Review of a minibinder against a Brachyspira metallophosphoesterase

Target metallophosphoesterase, possibly a single domain of the protein: MKVAVIGDLHGKPCWKHLLKDNNFDKIVFLGDYSDDSWITFTDKEIINNLKDVINFKRNNNSKVELLIGNHDFQYIVGYPTASRYRKSYAEELNKIFNDNKDIFNVVYVLRDYVFTHAGITNGWTEYIKKKYNINDFTDISKNINIVYSNCKEDCNIASV

Starting minibinder, 87 residues: DDEDEFALGGVGIYRLVRDDDDDDDDDDDDDDDYKLQGLFDFAKALKRYLSLLFDDDDEDELDKIASLAVPVAIIDDDGEISLTVVF

Backbone model:
Amino acid sequence: MKVAVIGDLHGKPCWKHLLKDNNFDKIVFLGDYSDDSWITFTDKEIINNLKDVINFKRNNNSKVELLIGNHDFQYIVGYPTASRYRKSYAEELNKIFNDNKDIFNVVYVLRDYVFTHAGITNGWTEYIKKKYNINDFTDISKNINIVYSNCKEDCNIASV
Amino acid sequence: DDEDEFALGGVGIYRLVRDDDDDDDDDDDDDDDYKLQGLFDFAKALKRYLSLLFDDDDEDELDKIASLAVPVAIIDDDGEISLTVVF
Repeated sequence: MKVAVIGDLHGKPCWKHLLKDNNFDKIVFLGDYSDDSWITFTDKEIINNLKDVINFKRNNNSKVELLIGNHDFQYIVGYPTASRYRKSYAEELNKIFNDNKDIFNVVYVLRDYVFTHAGITNGWTEYIKKKYNINDFTDISKNINIVYSNCKEDCNIASV
Repeated sequence: DDEDEFALGGVGIYRLVRDDDDDDDDDDDDDDDYKLQGLFDFAKALKRYLSLLFDDDDEDELDKIASLAVPVAIIDDDGEISLTVVF
């Protein structure tokens, strides 16, 4: 099985060229579709690139997995939690992420691989275990995705 | 004014392992059956790749170049992880 794991996009469309020229069994986007890097894109460019990723997932549902990055998360909760928050498209990004909630995850498990945007801290794990009375964290994806579905803020405040 | 990370994220690929014979510094007794082992550090791999490609060890310049790239880790059929970079 050949897997492509795609890092931060920040509006950059070049991921399309990689996938056009190669054949992968699984493709995992680690998140951060939103906001700037050194190159800045317009609201429309970032939104259209995110829509292209979403369409790619829906057209390749079993092959493609989409994760949430810290820059995307702030549009899901509806207030700044990371740098470079952009108010001008915040309402539209919130709608896009909510309308496509079924295809975005915080973690993806494939065999014994675990994919996350930035990792899972021990501090966050202990906070979640205590708050949700979770005694067994052996199914990491299920427990984390349950937390995400129940309380978006808890997914952001794990680290201190 | 937030401190922005223009470098890409850290470790994004882990392996879930059940056995760990080292003394774990974590005091989380509930996780004695499982541990996440980091398999690939995207930021570190990307900076090393760009340093070699451009024959440059200026960390500020490499950070700028790194922020323009999309790093992609490829896991092959043998489970080997390599970096490719898209601009």

The site centred on two target strands. Binder residues 12–16 paired backbone to backbone with target Asp112, Val114 and Thr116, while binder residues 71–75 paired with target Val3, Val5 and Gly7. Hydrophobic side chains packed around these pairings, and the binder's second helix lay against the target loop bearing Trp38 and Ile39. All structures and binding effects described here came from computation, not experiment.

The first step was Asp28→Leu + Leu68→Ile. Asp28 lay in a loop without stable target contact, and Leu68, in the second helix, rested on target Ile39. Predicted binding was about the same, so the starting design remained the current lead. Ile68 still met Ile39, suggesting that either branched side chain suited that contact.

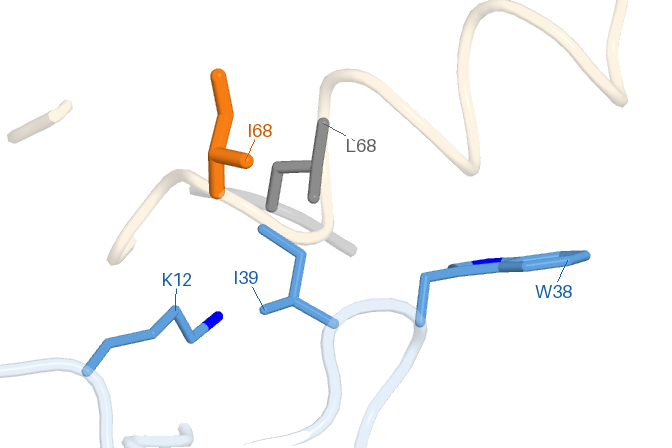
Leu68→Ile beside target Lys12, Trp38 and Ile39, with the old side chain gray, the new one orange and target residues blue. In every panel, a dashed line is a polar contact in that particular model; the description keeps to bonds found in a majority of the models.

Next came Asp2→Ser + Tyr14→Trp + Val70→Ala. Asp2 grazed target Ser83, Tyr14 paired with target Val114 and covered Gly119, and Val70 sat against target Leu9, Lys12 and Cys14. The variant was predicted to bind about as tightly and was not kept. Trp14 added packing against Val114 and a hydrogen bond to target Thr116, whereas Ala70 hardly reached its neighbours. A gain may have offset a loss.

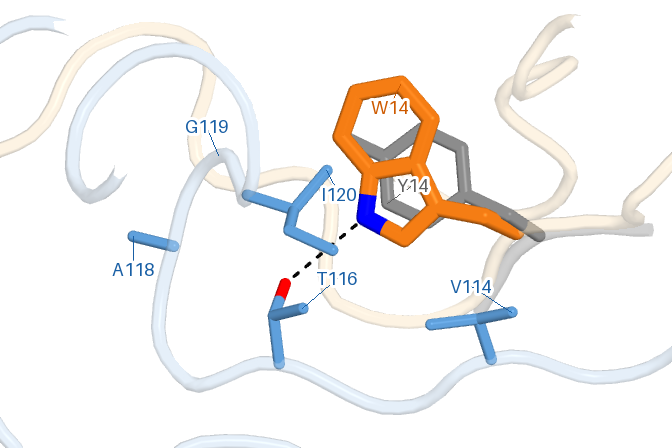
Tyr14→Trp near target Val114, Thr116 and Gly119.

In Phe42→Leu + Ile75→Val + Phe87→Gln, the original residues touched target Val5 and Leu30 (Phe42, in the first helix), Val3, Tyr113 and Phe115 (Ile75), and, faintly, Cys14 (Phe87). Predicted binding hardly moved, and the current lead stood. Leu42 retained its partners, while Val75 kept only Val3, so some trimming of these hydrophobic side chains seemed tolerable.

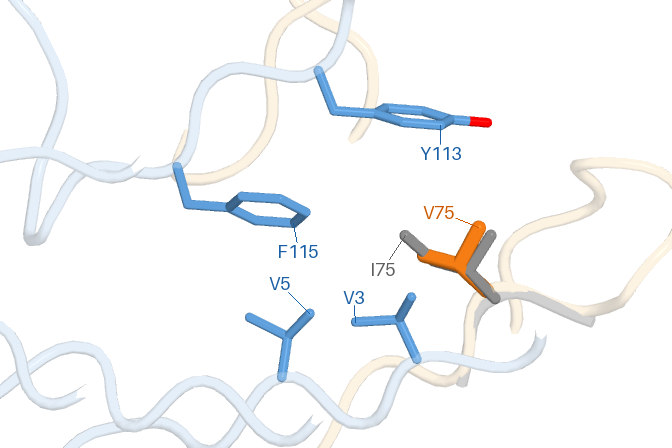
Ile75→Val among target Val3, Val5, Tyr113 and Phe115.

Leu36→Val + Ile75→Tyr altered two strand residues. Leu36 had nestled against target Val114, Ile120 and Ile140, and Ile75 against target Val3, Tyr113 and Phe115. This design was predicted to bind far more weakly and was dropped. No reliable bound arrangement emerged, so its contacts were unknown. Tyrosine may have been too bulky, or valine too short to reach its patch.

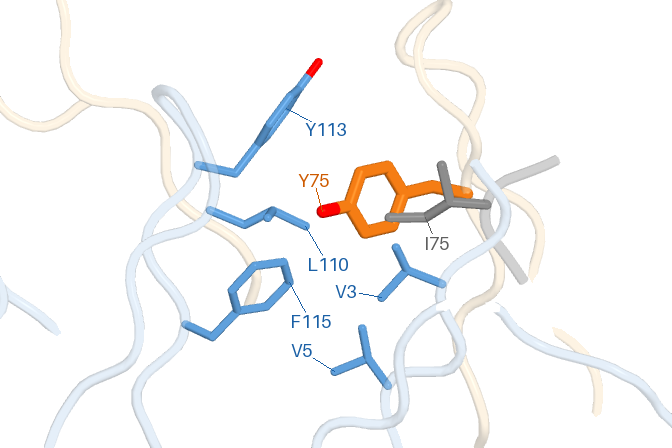
Ile75→Tyr with target Val3, Tyr113 and Phe115.

Phe6→Tyr + Phe42→Glu + Pro71→Ile followed. Loop residue Phe6 had leaned on target Trp38, Phe42 on target Val5 and Leu30, and Pro71 on its pairing partner, target Gly7. The prediction was for weaker binding, leaving the current lead in place. Tyr6 moved to target Arg84, Glu42 made no lasting contact, and Ile71 kept only the backbone pairing. Putting a charge at a hydrophobic patch was a plausible cause, though it was not tested alone.

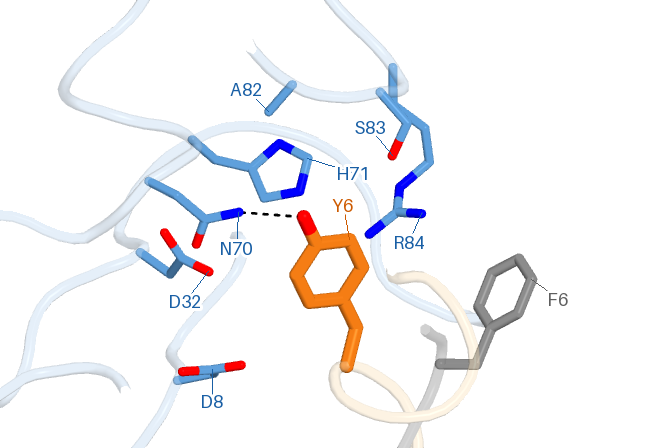
Phe6→Tyr with target Asp8, Ser83 and Arg84.

Asp28→Gln + Ile74→Tyr combined a noncontacting loop position with a strand residue lying against target Lys2 and Phe24. The pair was predicted to bind more weakly and was set aside. Gln28 stayed unengaged, while Tyr74 retained Phe24 and exchanged Lys2 for target Ala4. The larger, more polar ring may have fitted this surface less well.

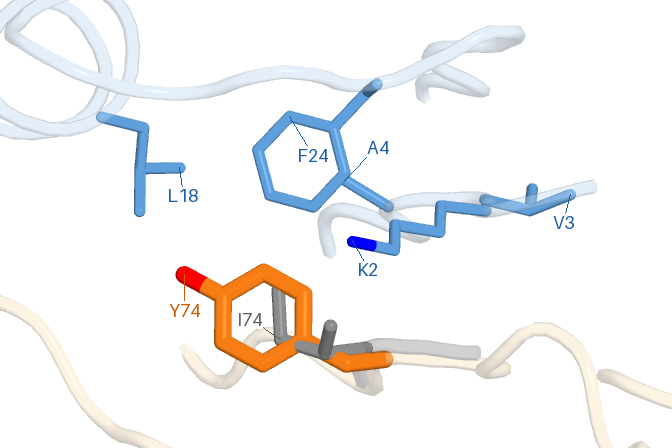
Ile74→Tyr beside target Lys2, Ala4 and Phe24.

The next step made Asp31→Asn + Asp63→Gln + Leu68→Asp. Asp31 had no regular partner, Asp63 brushed target Trp38, and Leu68 touched target Ile39. With predicted binding essentially unchanged, none was adopted. Asp68 lay against both Trp38 and Ile39, which suggested a position exposed enough to accept a charge.

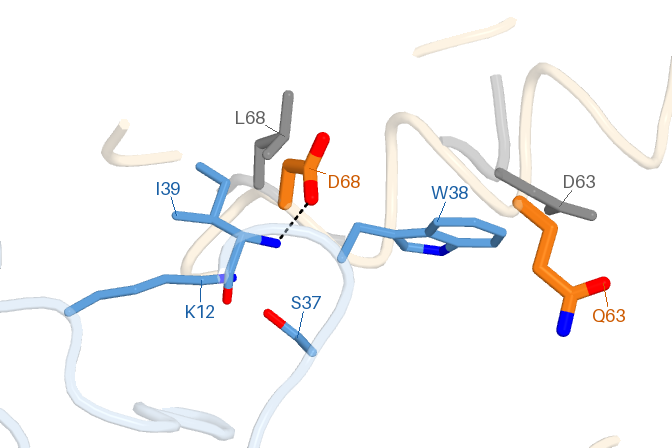
Leu68→Asp and Asp63→Gln near target Trp38 and Ile39.

Tyr14→Phe + Ala69→Tyr + Ala73→Leu changed residues whose backbones bonded to target Val114, Lys12 and Val5, respectively. The result was predicted to bind more weakly and was not retained. Those bonds all survived, and Phe14 touched target Gly119 and Ile120, so the contacts offered no clear explanation. Crowding by the larger residues was possible, as was repulsion where binder Asp32 now approached target Asp136.

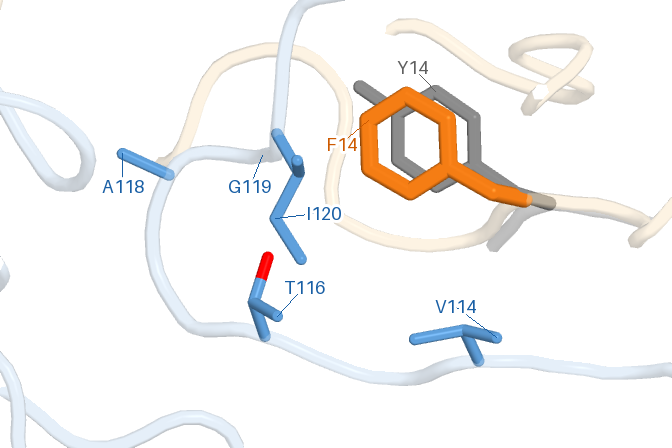
Tyr14→Phe near target Val114, Gly119 and Ile120.

Glu5→Gln + Leu36→Glu + Ala69→Ile involved a loop residue skimming target Ser83 and Arg84, the leucine on target Val114, Ile120 and Ile140, and the alanine bonded to target Lys12. Modelled binding weakened, and the current lead was unchanged. Ile69 preserved the backbone bond, but Glu36 left the hydrophobic patch and only grazed target Asn122. Losing that packing was the likeliest cost.

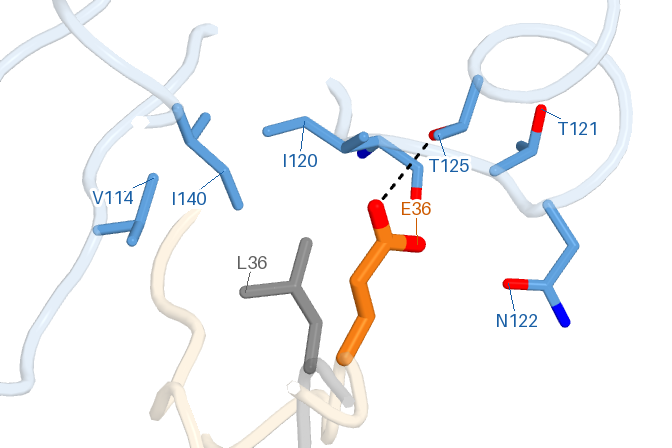
Leu36→Glu with target Val114, Ile120, Asn122 and Ile140.

Asp31→Leu + Asp77→Glu changed two loop aspartates. Asp31 lacked a stable contact, while Asp77 hydrogen-bonded to the backbone of target Met1 and sat near target Asp25. This variant was predicted to bind more tightly and became the current lead. Leu31 lightly touched target Phe137, and Glu77 lay along Met1, no longer close to Asp25. Relief of charge repulsion may have helped, although the two mutations were not separated.

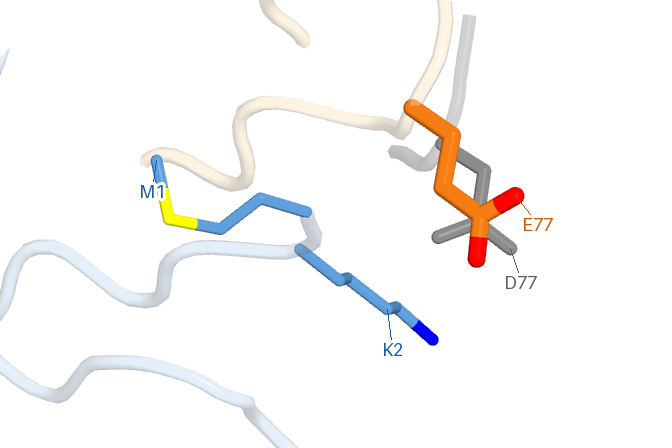
Asp77→Glu beside target Met1 and Lys2.

On that background came Leu8→Gly + Phe42→Leu. Loop residue Leu8 now had no consistent partner, and Phe42 covered target Val5, Gly7 and Leu30. Binding was predicted to be similar, so neither was carried forward. Gly8 made a backbone hydrogen bond to target Asp8, perhaps compensating for Leu42 reaching only Leu30.

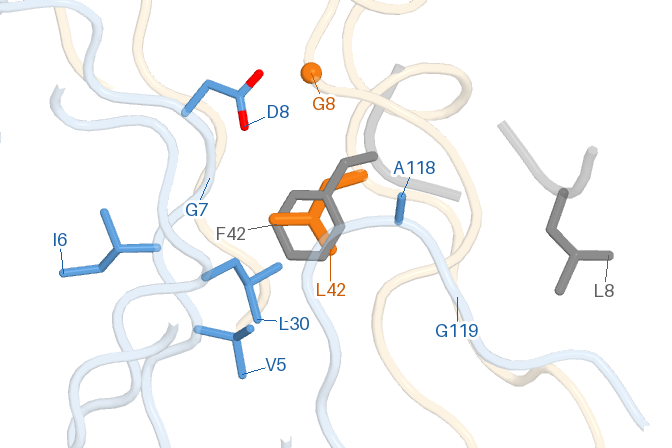
Phe42→Leu and Leu8→Gly with target Val5, Gly7, Asp8 and Leu30.

Gly12→Asn + Asp60→Glu + Ala69→Val came next. Gly12 paired with target Thr116, helical Asp60 had no steady partner, and the Ala69 backbone bonded to target Lys12. Tighter binding was predicted, and all three mutations entered the current lead. Asn12 kept the pairing, reached target Leu30 and hydrogen-bonded to the backbone of target His117. Nearby, binder Tyr14 gained a bond to the backbone of target Ile120. Contacts at positions 60 and 69 did not change, making Asn12 a plausible but unproven source of the gain.

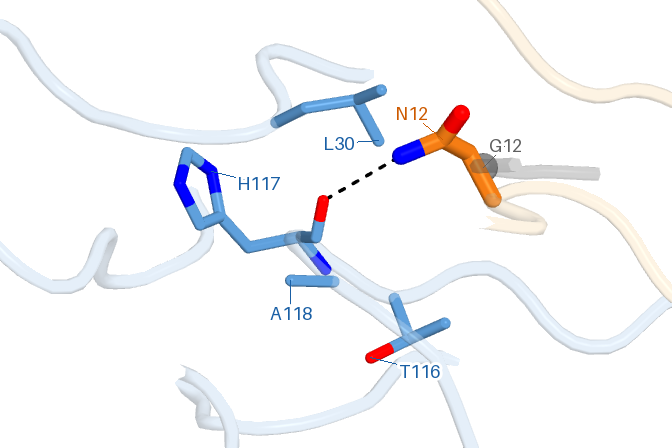
Gly12→Asn among target Leu30, Thr116 and His117.

Asp29→Val + Asp33→Glu + Phe87→Gln altered two unengaged loop residues and the terminal residue that brushed target Cys14. The design was predicted to bind much as before and was not taken up. Gln87 formed a backbone hydrogen bond to target His17, which probably counted for little at a chain end.

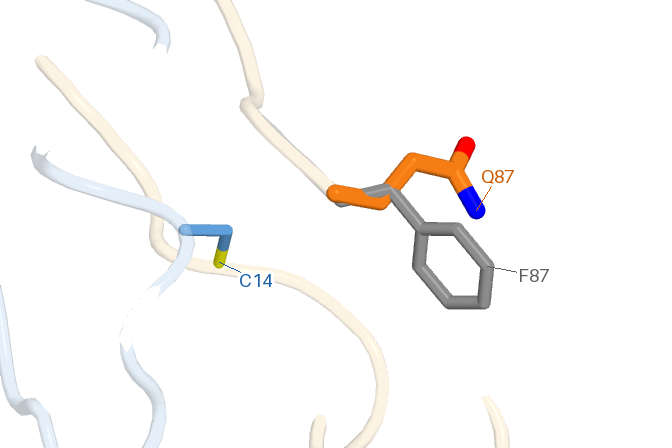
Phe87→Gln near target Cys14.

Pro71→Glu + Ile75→Val returned to the binder's third strand, where Pro71 met target Gly7 and Ile75 met target Val3, Tyr113 and Phe115. It was predicted to bind more weakly and was discarded. The backbone pairing held, but Glu71 sat close to target Asp8 and Val75 lost Phe115. Since Val75 had been tolerated in an earlier combination, charge repulsion seemed the stronger explanation.

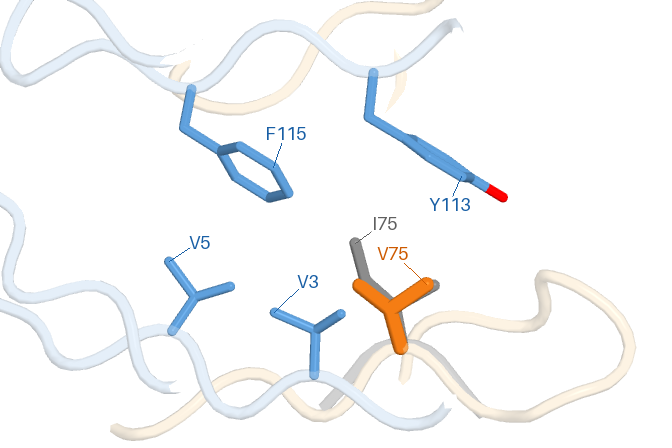
Ile75→Val beside target Val3, Tyr113 and Phe115.

In Leu16→Ile + Tyr34→Ile + Lys64→Arg, the original residues touched target Asp112 and Phe137 (Leu16), Phe137 (Tyr34) and Trp38 (Lys64). Predicted binding stayed level, and the current lead was kept. Ile16 traded Phe137 for target Val114, Ile34 added target Ile140, and Arg64 remained on Trp38. Binder Leu36 lost Val114, so the packing appeared merely redistributed.

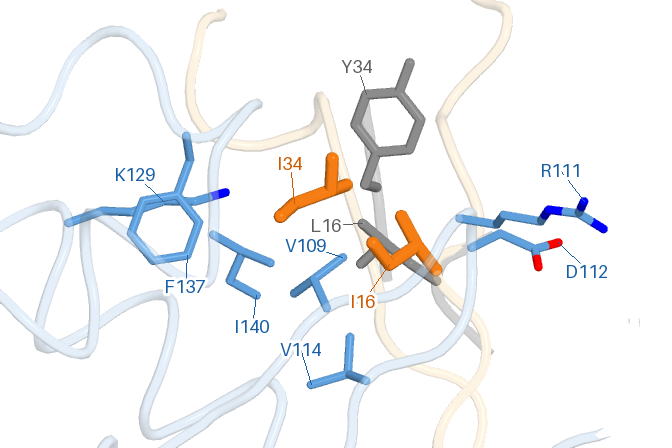
Leu16→Ile and Tyr34→Ile with target Asp112, Val114, Phe137 and Ile140.

The best design overall carried Gly12→Asn + Asp31→Leu + Asp60→Glu + Ala69→Val + Asp77→Glu and was predicted to bind far more tightly than the starting minibinder.

Final sequence: DDEDEFALGGVNIYRLVRDDDDDDDDDDDDLDDYKLQGLFDFAKALKRYLSLLFDDDDEEELDKIASLVVPVAIIDEDGEISLTVVF

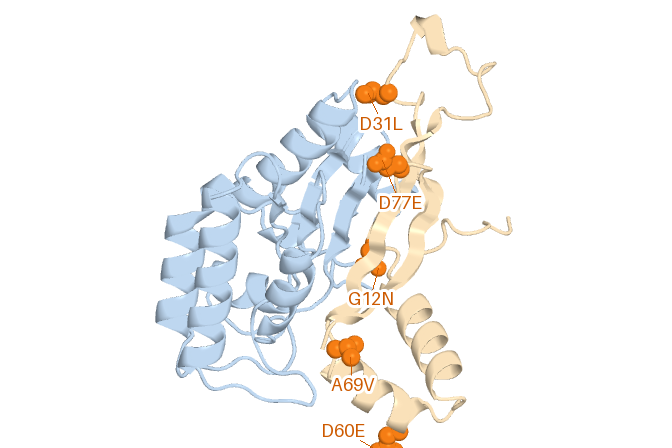
The final complex, with the target pale blue, the binder pale orange and side chains that differ from the start as orange spheres.

For this target, the predictions favored a binder that kept both strand pairings, at binder positions 12–16 and 71–75, and surrounded them with fitted hydrophobic side chains. That meant leucine at 36 against target Val114 and Ile120, phenylalanine or leucine at 42 against target Leu30, isoleucine at 74 against target Phe24, and a compact aliphatic residue at 75 against target Val3. The favored combinations also placed asparagine at 12, within hydrogen-bonding reach of target His117, and glutamate at 77, clear of target Asp25. Binder positions 68 and 87 appeared permissive. The mutations to avoid, each seen only alongside others, were glutamate at 36 or 42, where it faced hydrophobic surface, glutamate at 71 beside target Asp8, and bulky tyrosine at 74 or 75.